# Antibody contacts on a Paraburkholderia glutaredoxin

The target, a glutaredoxin family protein from Paraburkholderia, poses a problem of mixed chemistry. Its site places acidic and basic side chains beside leucines and aromatic rings, much of it on loops. An antibody Fv has to cover the nonpolar parts while providing for the polar groups it buries.

Target sequence: MQTRTKPPRLVLYGRAWCHLCDDMHAALAPLAAAAGAQIEVIDVDSDPAFQALYDELVPVLLGDGVELCHYHLDEARVRAALGLGV

Starting Fv: VH: QVQLVQSGAEVKKPGASVKVSCRASGYNVTSHRLHWVRQAPGQGLEWMGWSYAKVGFTNYTQKFQGRVTLTTDTSINTAYMELSRLRPDDTAVYYCARSVRDEGRPPRLDPWGQGTLVTVSS VL: QSVLTQPPSASGSPGQSVTISCTGTSNDLGGSNYVSWYQHHPGKAPKLMIYEDSKRASGVPDRFSGSKSGNTASLTVSGLQAEDEADYYCNSHLDPLTRVFGGGTKLTVL

Here is the predicted structure of the unmutated complex.
């Protein structure tokens, strides 16, 4: 895969004291590491616009601005987005 | 006890507007999304939209764009749905419902208001 | 047009079990989305019965159960009683901002 030189930008919207958010981050970390991708974590409570979009949907994982999954990690979709094998 | 109590039935002519109120008790109406859902005679439940006064946002389906206004009067803990340019097919029972969730879990609609019948006829 | 498809009617005799289906796509029922079920007796407020696919709301009897597999959610009512006669609606997300209801199922207790 000579043409994929940069992993997608991963953004995880979450909040404090959120078990699902912690679980998704923990599941995502090894996949991101395998792909050399960084995880940007954004607190949805930092901005009213994030609350309006994601308050009831956290955790939400985006890759290059496109939702990959919410509530639970979708490993197949994340692996596909990161260029990893099944 | 969390409750939502809606205003009484309305009879309107085509072209008029109606404003349905939904008074919350037992919680602050601004702290949760408040959904609006209607049911026309012989039809199922139709989701219209929500308001979220804490963050100052509203959202509703394309079908109602330009005709629905959702507002909240925080001083009396009451939300409003106004529907303008009424047509006979807007005849329905209109419900408000609170979006609620346990910490870190997905939401559900609970409780619902008792409903407000709006009849649009010439 | 509802993207969540329910049978328009279902029926059973007292004491029997009935299952109501709700079929959608990977975008509304599939993936990680959750379904809720609402009971609606005419003239009353809709009532939350099941949320998060299978959790019973407070005060809902054990004879109501829910499940989801792939793009299909199911509500099962066992030990049917006369008061279970009502309309039943599934509900899920279309996207982060919007909800959708199924077309509804009229449950008749014979």
């Amino acid at each position: 895969m000579q043409t994929r030189t940069k992993p997608p930008r991963l953004v995880l919207y979450g909040r404090a004291w959120c078990h699902l958010c912690d679980d998704m981050h923990a599941a995502l970390a090894p996949l991101a590491a395998a792909a050399g991708a960084q995880i940007e974590v954004i607190d949805v409570d930092s901005d009213p616009a994030f609350q309006a979009l994601y308050d009831e949907l956290v955790p939400v994982l985006l890759g290059d601005g496109v939702e990959l999954c919410h509530y639970h990690l979708d490993e197949a979709r994340v692996r596909a987005a990161l260029g990893l094998g099944v | 006890q969390v409750q939502l109590v809606q205003s009484g039935a309305e009879v309107k002519k085509p072209g008029a507007s109606v404003k349905v109120s939904c008074r919350a008790s037992g919680y602050n109406v601004t702290s949760h999304r408040l959904h609006w859902v209607r049911q026309a005679p012989g039809q199922g439940l139709e989701w219209m939209g929500w308001s979220y006064a804490k963050v100052g946002f509203t959202n509703y389906t394309q079908k109602f764009q330009g005709r629905v206004t959702l507002t909240t009067d925080t001083s009396i803990n009451t939300a409003y749905m106004e529907l303008s340019r009424l047509r006979p097919d807007d005849t329905a029972v209109y419900y408000c419902a609170r979006s609620v969730r346990d910490e870190g879990r997905p939401p559900r609609l609970d409780p619902w208001g008792q409903g407000t019948l709006v009849t649009v006829s010439s | 047009q509802s993207v969540l498809t329910q049978p328009p009617s279902a029926s059973g005799s007292p004491g029997q079990s009935v299952t109501i289906s709700c079929t959608g796509t990977s975008n509304d029922l599939g993936g990680s989305n959750y379904v809720s079920w609402y009971q609606h007796h005419p003239g009353k407020a809709p009532k939350l019965m099941i949320y998060e696919d299978s959790k019973r709301a407070s005060g809902v009897p054990d004879r109501f159960s829910g499940s989801k597999s792939g793009n299909t959610a199911s509500l099962t009512v066992s030990g049917l009683q006369a008061e279970d006669e009502a309309d039943y609606y599934c509900n899920s997300h279309l996207d982060p901002l919007t909800r959708v209801f199924g077309g509804g199922t009229k449950l008749t207790v014979l």

Every structure here is a prediction, and every binding outcome is inferred from those structures rather than measured. H: and L: mark the binder's heavy and light chains, each numbered sequentially, and unprefixed residues belong to the target. Each candidate is compared with the parent sequence, the best design up to that point.

## The light-chain loops

The first candidate combines L:p.Ser32Arg in CDR-L1 with L:p.His93Leu in CDR-L3. L:Ser32 hydrogen-bonds to the His70 backbone and rests on His72, while L:His93 lies against Leu57. With these changes, the binder is predicted to bind more strongly, and both are kept. The contacts do not explain the gain: L:Arg32 sits near the like-charged Arg77, L:Leu93 only grazes Leu57 and Tyr71, and L:Tyr34 stops packing on His72.

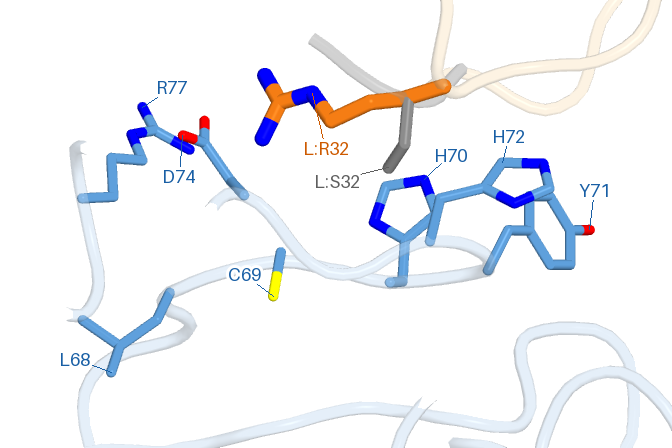
L:p.Ser32Arg near His70, His72, Asp74 and Arg77, with the old side chain gray, the new one orange and target residues blue. Only one of the repeated predictions is pictured each time, with dashes for its possible hydrogen bonds; the text goes by what most predictions agree on, which may be fewer bonds.

L:p.Gly31Ala adds a methyl group at a CDR-L1 position with no stable target contact. This variant is expected to bind about as well as the parent sequence, which stays in place. The alanine makes no lasting contact either.

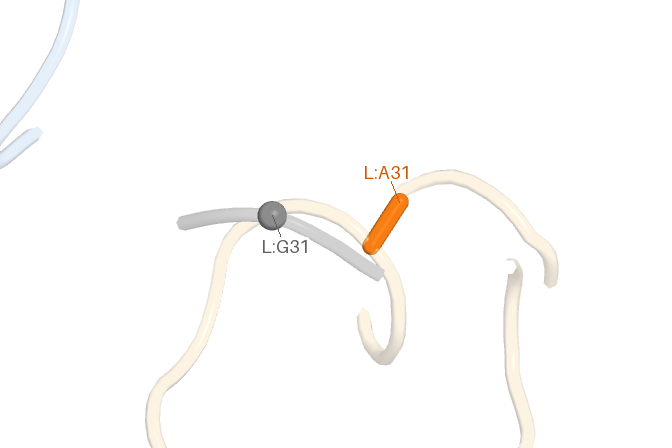
L:p.Gly31Ala, with no target residue close enough to draw.

H:p.Pro107Ala and L:p.Leu97Tyr alter a CDR-H3 proline that rests on Glu56 and a CDR-L3 leucine that meets Leu53. In silico, affinity declines, and the pair is dropped. No reliable pose emerges. A looser loop or an oversized ring could each be responsible.

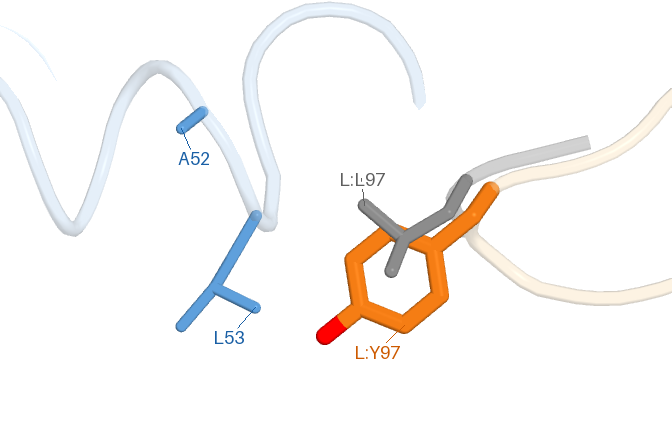
L:p.Leu97Tyr beside Ala52 and Leu53.

## The heavy-chain CDR1 and CDR2 side

H:p.Phe57Lys replaces a CDR-H2 ring lying across Pro48, Ala49 and Ala52. It comes with L:p.Leu94Ala, at a CDR-L3 position without steady contact. The binder's modelled hold is stronger, and both changes carry forward. H:Lys57 touches only Ala52, and L:Ala94 stays clear. H:Val55 also loses Gln51, and H:Arg101 loses its hydrogen bond to the Asp55 backbone, so the contacts leave the gain unexplained.

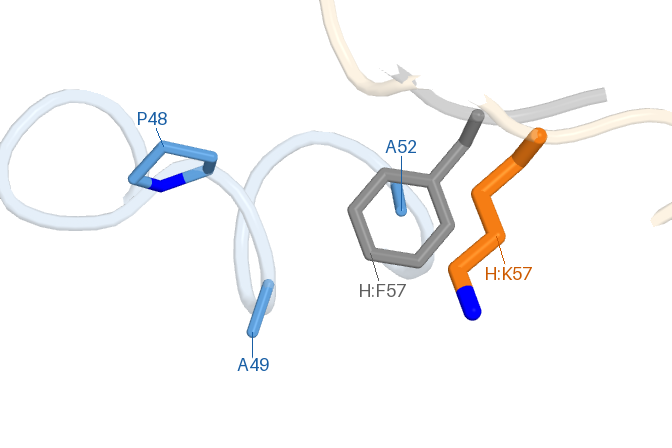
H:p.Phe57Lys beside Pro48, Ala49 and Ala52.

Next comes H:p.Val29Phe, at a CDR-H1 position that does not engage the target. The result is a tighter predicted binder, which becomes the parent sequence. The phenylalanine makes no steady contact either, but it may support the loop by packing within the antibody.

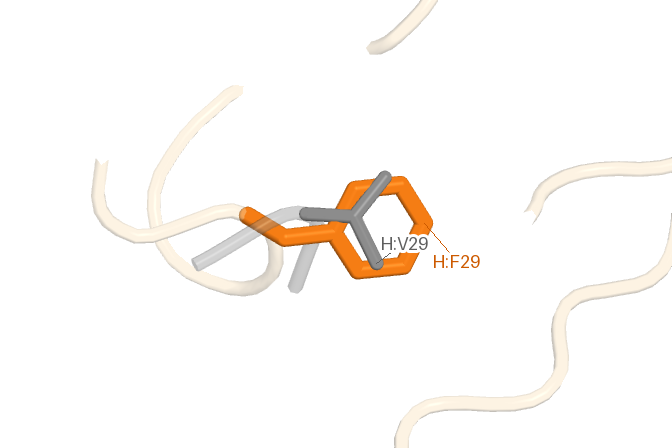
H:p.Val29Phe, with no target residue within drawing range.

## The patch around His70, Tyr71 and His72

H:p.Arg101Phe removes a CDR-H3 charge close to Arg15. Its partner, L:p.Tyr34Trp, enlarges a CDR-L1 ring that packs on Tyr71 and hydrogen-bonds to His72. So changed, the binder is expected to bind far less strongly, and neither change is kept. H:Phe101 lies against Glu56, while L:Trp34 touches Tyr71 and His72 without the hydrogen bond. Nonpolar contact may be a poor substitute for polar groups at either spot.

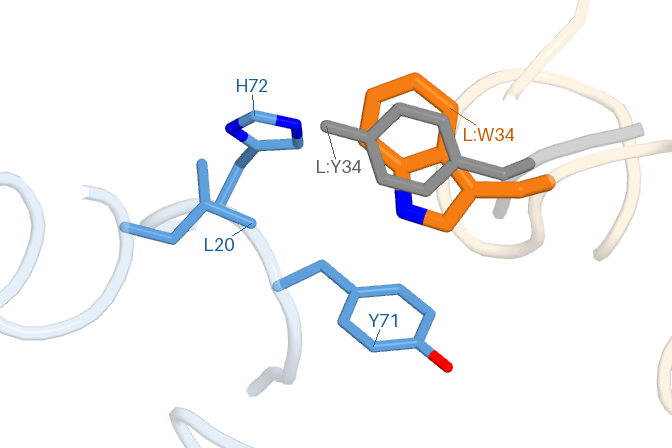
L:p.Tyr34Trp among Leu20, Tyr71 and His72.

L:p.Arg32Tyr and L:p.Leu93Trp put aromatic rings where the parent sequence now touches Asp74 and Tyr71, respectively. This variant's predicted binding is much worse, and it is set aside. L:Tyr32 moves to Cys69 and His70, and L:Trp93 spans Leu57 and Tyr71. H:Val55 regains Gln51, and L:Arg99 forms a salt bridge with Glu56. Losing the positive charge near Asp74, or crowding from the tryptophan, may outweigh these additions.

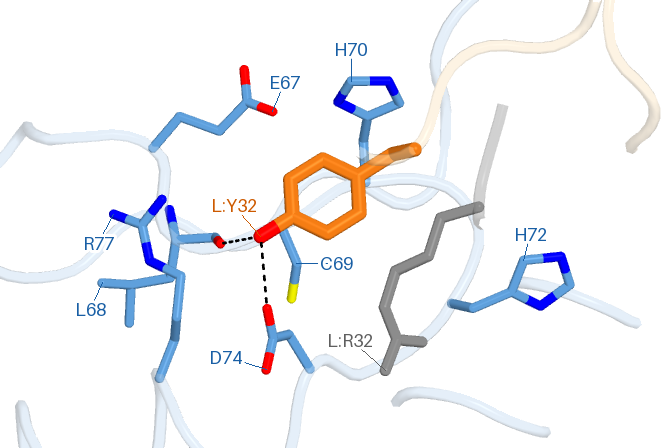
L:p.Arg32Tyr near Cys69, His70, His72 and Asp74.

## The stretch from Gln51 to Glu56

H:p.Ser99Asp changes a CDR-H3 serine that hydrogen-bonds to Glu56, while L:p.Leu97Thr shortens the side chain against Leu53. Computed affinity falls sharply, so the parent sequence stands. The complex cannot be modelled with confidence. Aspartate would plausibly repel Glu56, and threonine offers Leu53 less nonpolar surface.

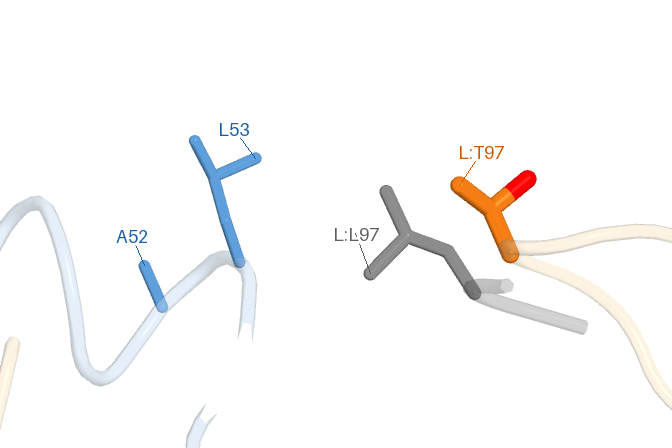
L:p.Leu97Thr near Ala52 and Leu53, with the variant laid onto the earlier design's pose.

H:p.Lys54Arg swaps a CDR-H2 residue that skims Gln51, and L:p.Leu97Arg puts a charge at the Leu53 contact. The predicted hold is far weaker, and both are discarded. Each arginine keeps its predecessor's contact, and H:Arg101 recovers its bond to the Asp55 backbone. A charge against leucine is the likelier cost, though it is not tested alone.

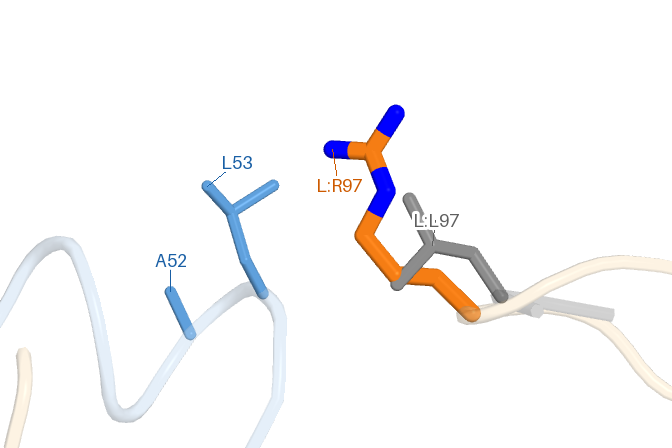
L:p.Leu97Arg beside Ala52 and Leu53.

## CDR-H3 and its neighbours

H:p.His32Asn alters a CDR-H1 residue with no steady contact, and H:p.Glu103Gly removes a CDR-H3 side chain that rests on Trp17. The resulting binder is modelled as tighter, and both changes join the parent sequence. H:Asn32 stays off the target, and H:Gly103 just brushes Arg15. H:Arg101 now packs on Arg15 and forms a salt bridge with Asp55, while H:Arg33 loses its own bridge to Asp55 and H:Tyr52 gains Gln51. Glycine may let the loop settle differently, but the credit belongs to the pair.

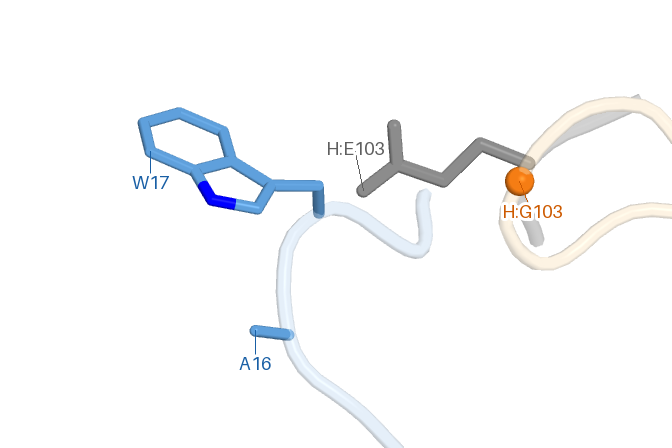
H:p.Glu103Gly beside Ala16 and Trp17.

H:p.Arg33Lys changes a CDR-H1 arginine that hydrogen-bonds to the Ala52 backbone and both packs and pairs with Glu56. H:p.Tyr52His shrinks a CDR-H2 ring lying on Gln51 and Asp55. With this pair, the binder is predicted to bind much less strongly, and the candidate is dropped. No dependable pose is found. Lysine keeps the charge but may be unable to serve two partners as arginine's branched tip does, and histidine covers less surface.

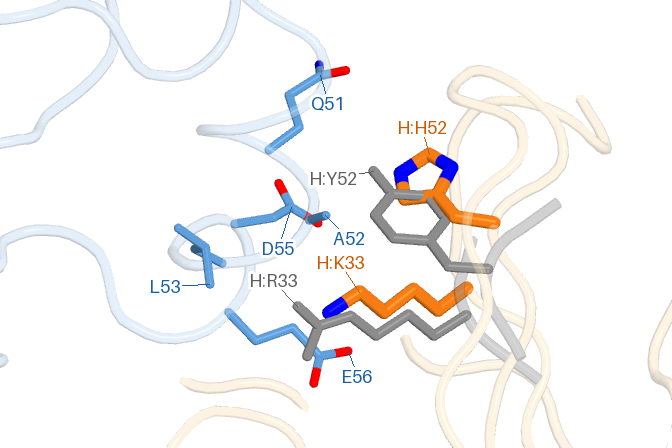
H:p.Arg33Lys and H:p.Tyr52His near Gln51, Ala52, Asp55 and Glu56.

H:p.Pro107Ala returns at the Glu56 contact, this time with L:p.Asn33Leu, which replaces a CDR-L1 residue hydrogen-bonded to His70. The variant is expected to bind far worse and is not kept. Its placement on the target is uncertain. Leucine cannot make that hydrogen bond, and the proline's loss is a suspect for the second time.

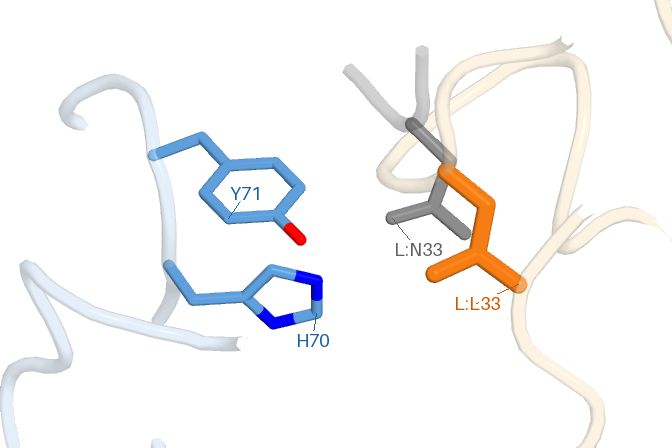
L:p.Asn33Leu beside His70 and Tyr71.

H:p.Pro106Ser, on its own, replaces a CDR-H3 proline packed against Leu20 and Tyr71. In silico, affinity drops steeply, so the proline stays. Serine hardly reaches Tyr71, and H:Arg105 also comes away from Leu20. H:Arg101 gains packing and a backbone hydrogen bond at Asp55, apparently too little to compensate. The proline probably both fills this nonpolar spot and holds the loop in shape.

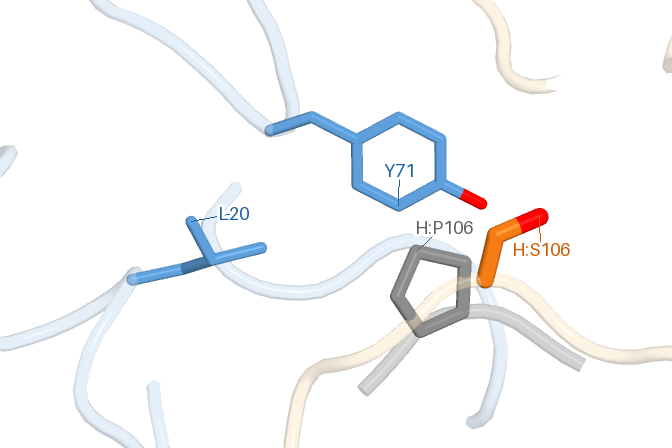
H:p.Pro106Ser beside Leu20 and Tyr71.

H:p.Arg33Phe and H:p.Arg101Leu replace two arginines, one engaging Ala52 and Glu56, the other Arg15 and Asp55. The computed hold is much weaker, and the parent sequence is retained. The model gives no trustworthy pose. Neither replacement can form a salt bridge, which would likely leave the acidic pair poorly compensated.

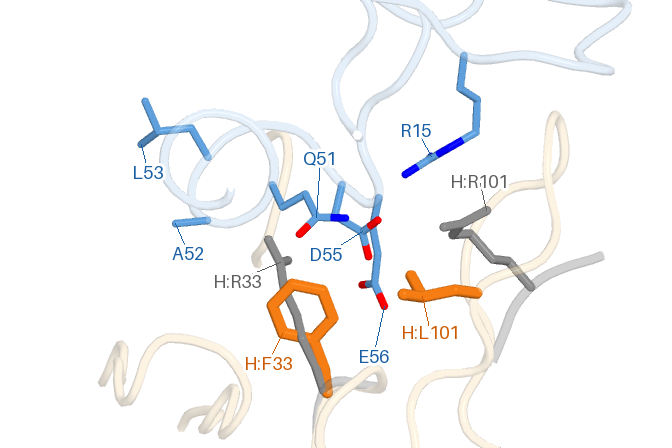
H:p.Arg33Phe and H:p.Arg101Leu near Arg15, Ala52, Asp55 and Glu56, with the variant laid onto the earlier design's pose.

H:p.Ser99Ala removes the hydroxyl bonded to Glu56, and H:p.Pro106Ser again alters the contact with Leu20 and Tyr71. The result is a far looser predicted binder, which is set aside. H:Ala99 and H:Ser106 only skim Glu56 and Tyr71, respectively. Glu56 gains a hydrogen bond from H:His35 and a salt bridge from L:Arg99, and H:Lys54 packs on Gln51. Because the proline change is already costly alone, the alanine's share is unknown.

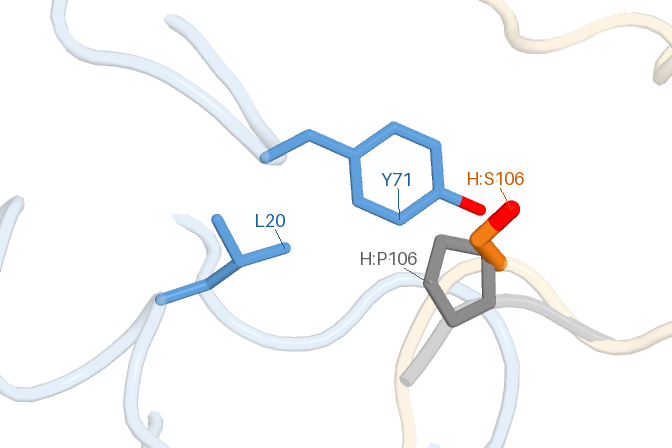
H:p.Pro106Ser, from the paired variant, beside Leu20 and Tyr71.

H:p.Gly104Val adds bulk where CDR-H3 lightly touches Arg15, Trp17, Cys18 and Val58. L:p.Tyr34Ile removes the side chain that meets Tyr71 and hydrogen-bonds to His72. With these changes, the binder is expected to bind far less strongly, and neither is adopted. H:Val104 makes a backbone hydrogen bond with Trp17, and L:Ile34 keeps only Tyr71. New polar links join H:His35 to Glu56, H:Arg101 to Asp45 and L:Glu52 to His19, but H:Arg105 leaves Leu20. The missing His72 bond or a displaced CDR-H3 could explain the loss.

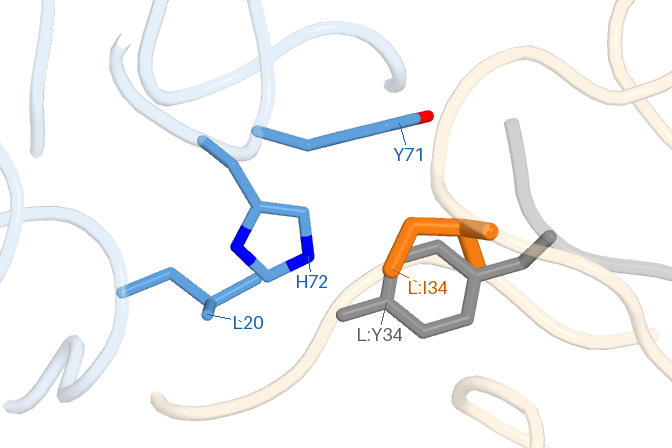
L:p.Tyr34Ile among Leu20, Tyr71 and His72.

## The whole interface

The best design carries H:p.Val29Phe, H:p.His32Asn, H:p.Phe57Lys, H:p.Glu103Gly, L:p.Ser32Arg, L:p.His93Leu and L:p.Leu94Ala. It is predicted to bind far better than the starting Fv, with a confidently modelled interface.

Final Fv: VH: QVQLVQSGAEVKKPGASVKVSCRASGYNFTSNRLHWVRQAPGQGLEWMGWSYAKVGKTNYTQKFQGRVTLTTDTSINTAYMELSRLRPDDTAVYYCARSVRDGGRPPRLDPWGQGTLVTVSS VL: QSVLTQPPSASGSPGQSVTISCTGTSNDLGGRNYVSWYQHHPGKAPKLMIYEDSKRASGVPDRFSGSKSGNTASLTVSGLQAEDEADYYCNSLADPLTRVFGGGTKLTVL

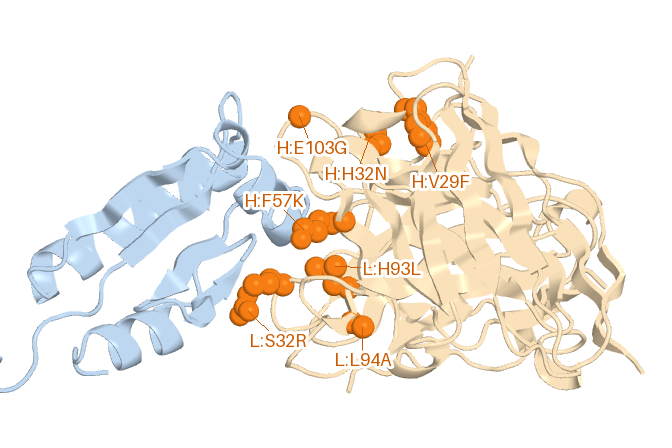
The final complex, with the target pale blue, the binder pale orange and side chains that differ from the start as orange spheres.

The predictions favor positive charges and hydrogen-bond donors facing the target's acids: H:Arg33 and H:Ser99 at Glu56, H:Arg101 at Asp55, and L:Arg32, which forms a salt bridge with Asp74 in this design. They also favor the polar L:Asn33 and L:Tyr34 at His70 and His72, and H:Tyr52 over Gln51 and Asp55.

Elsewhere, the favored side chains are nonpolar and modest in size: H:Pro106 on Leu20 and Tyr71, H:Pro107 against Glu56, L:Leu93 on Tyr71 and L:Leu97 on Leu53. Most of these preferences rest on paired changes. Only H:Pro106 and H:Phe29, the latter away from the target, are supported by single changes.

The models argue against replacing the CDR-H3 prolines, trading polar partners for hydrophobic bulk, or placing an acid by Glu56 or a charge by Leu53. Extra contacts alone are no guide, since several candidates gain them and still lose predicted affinity.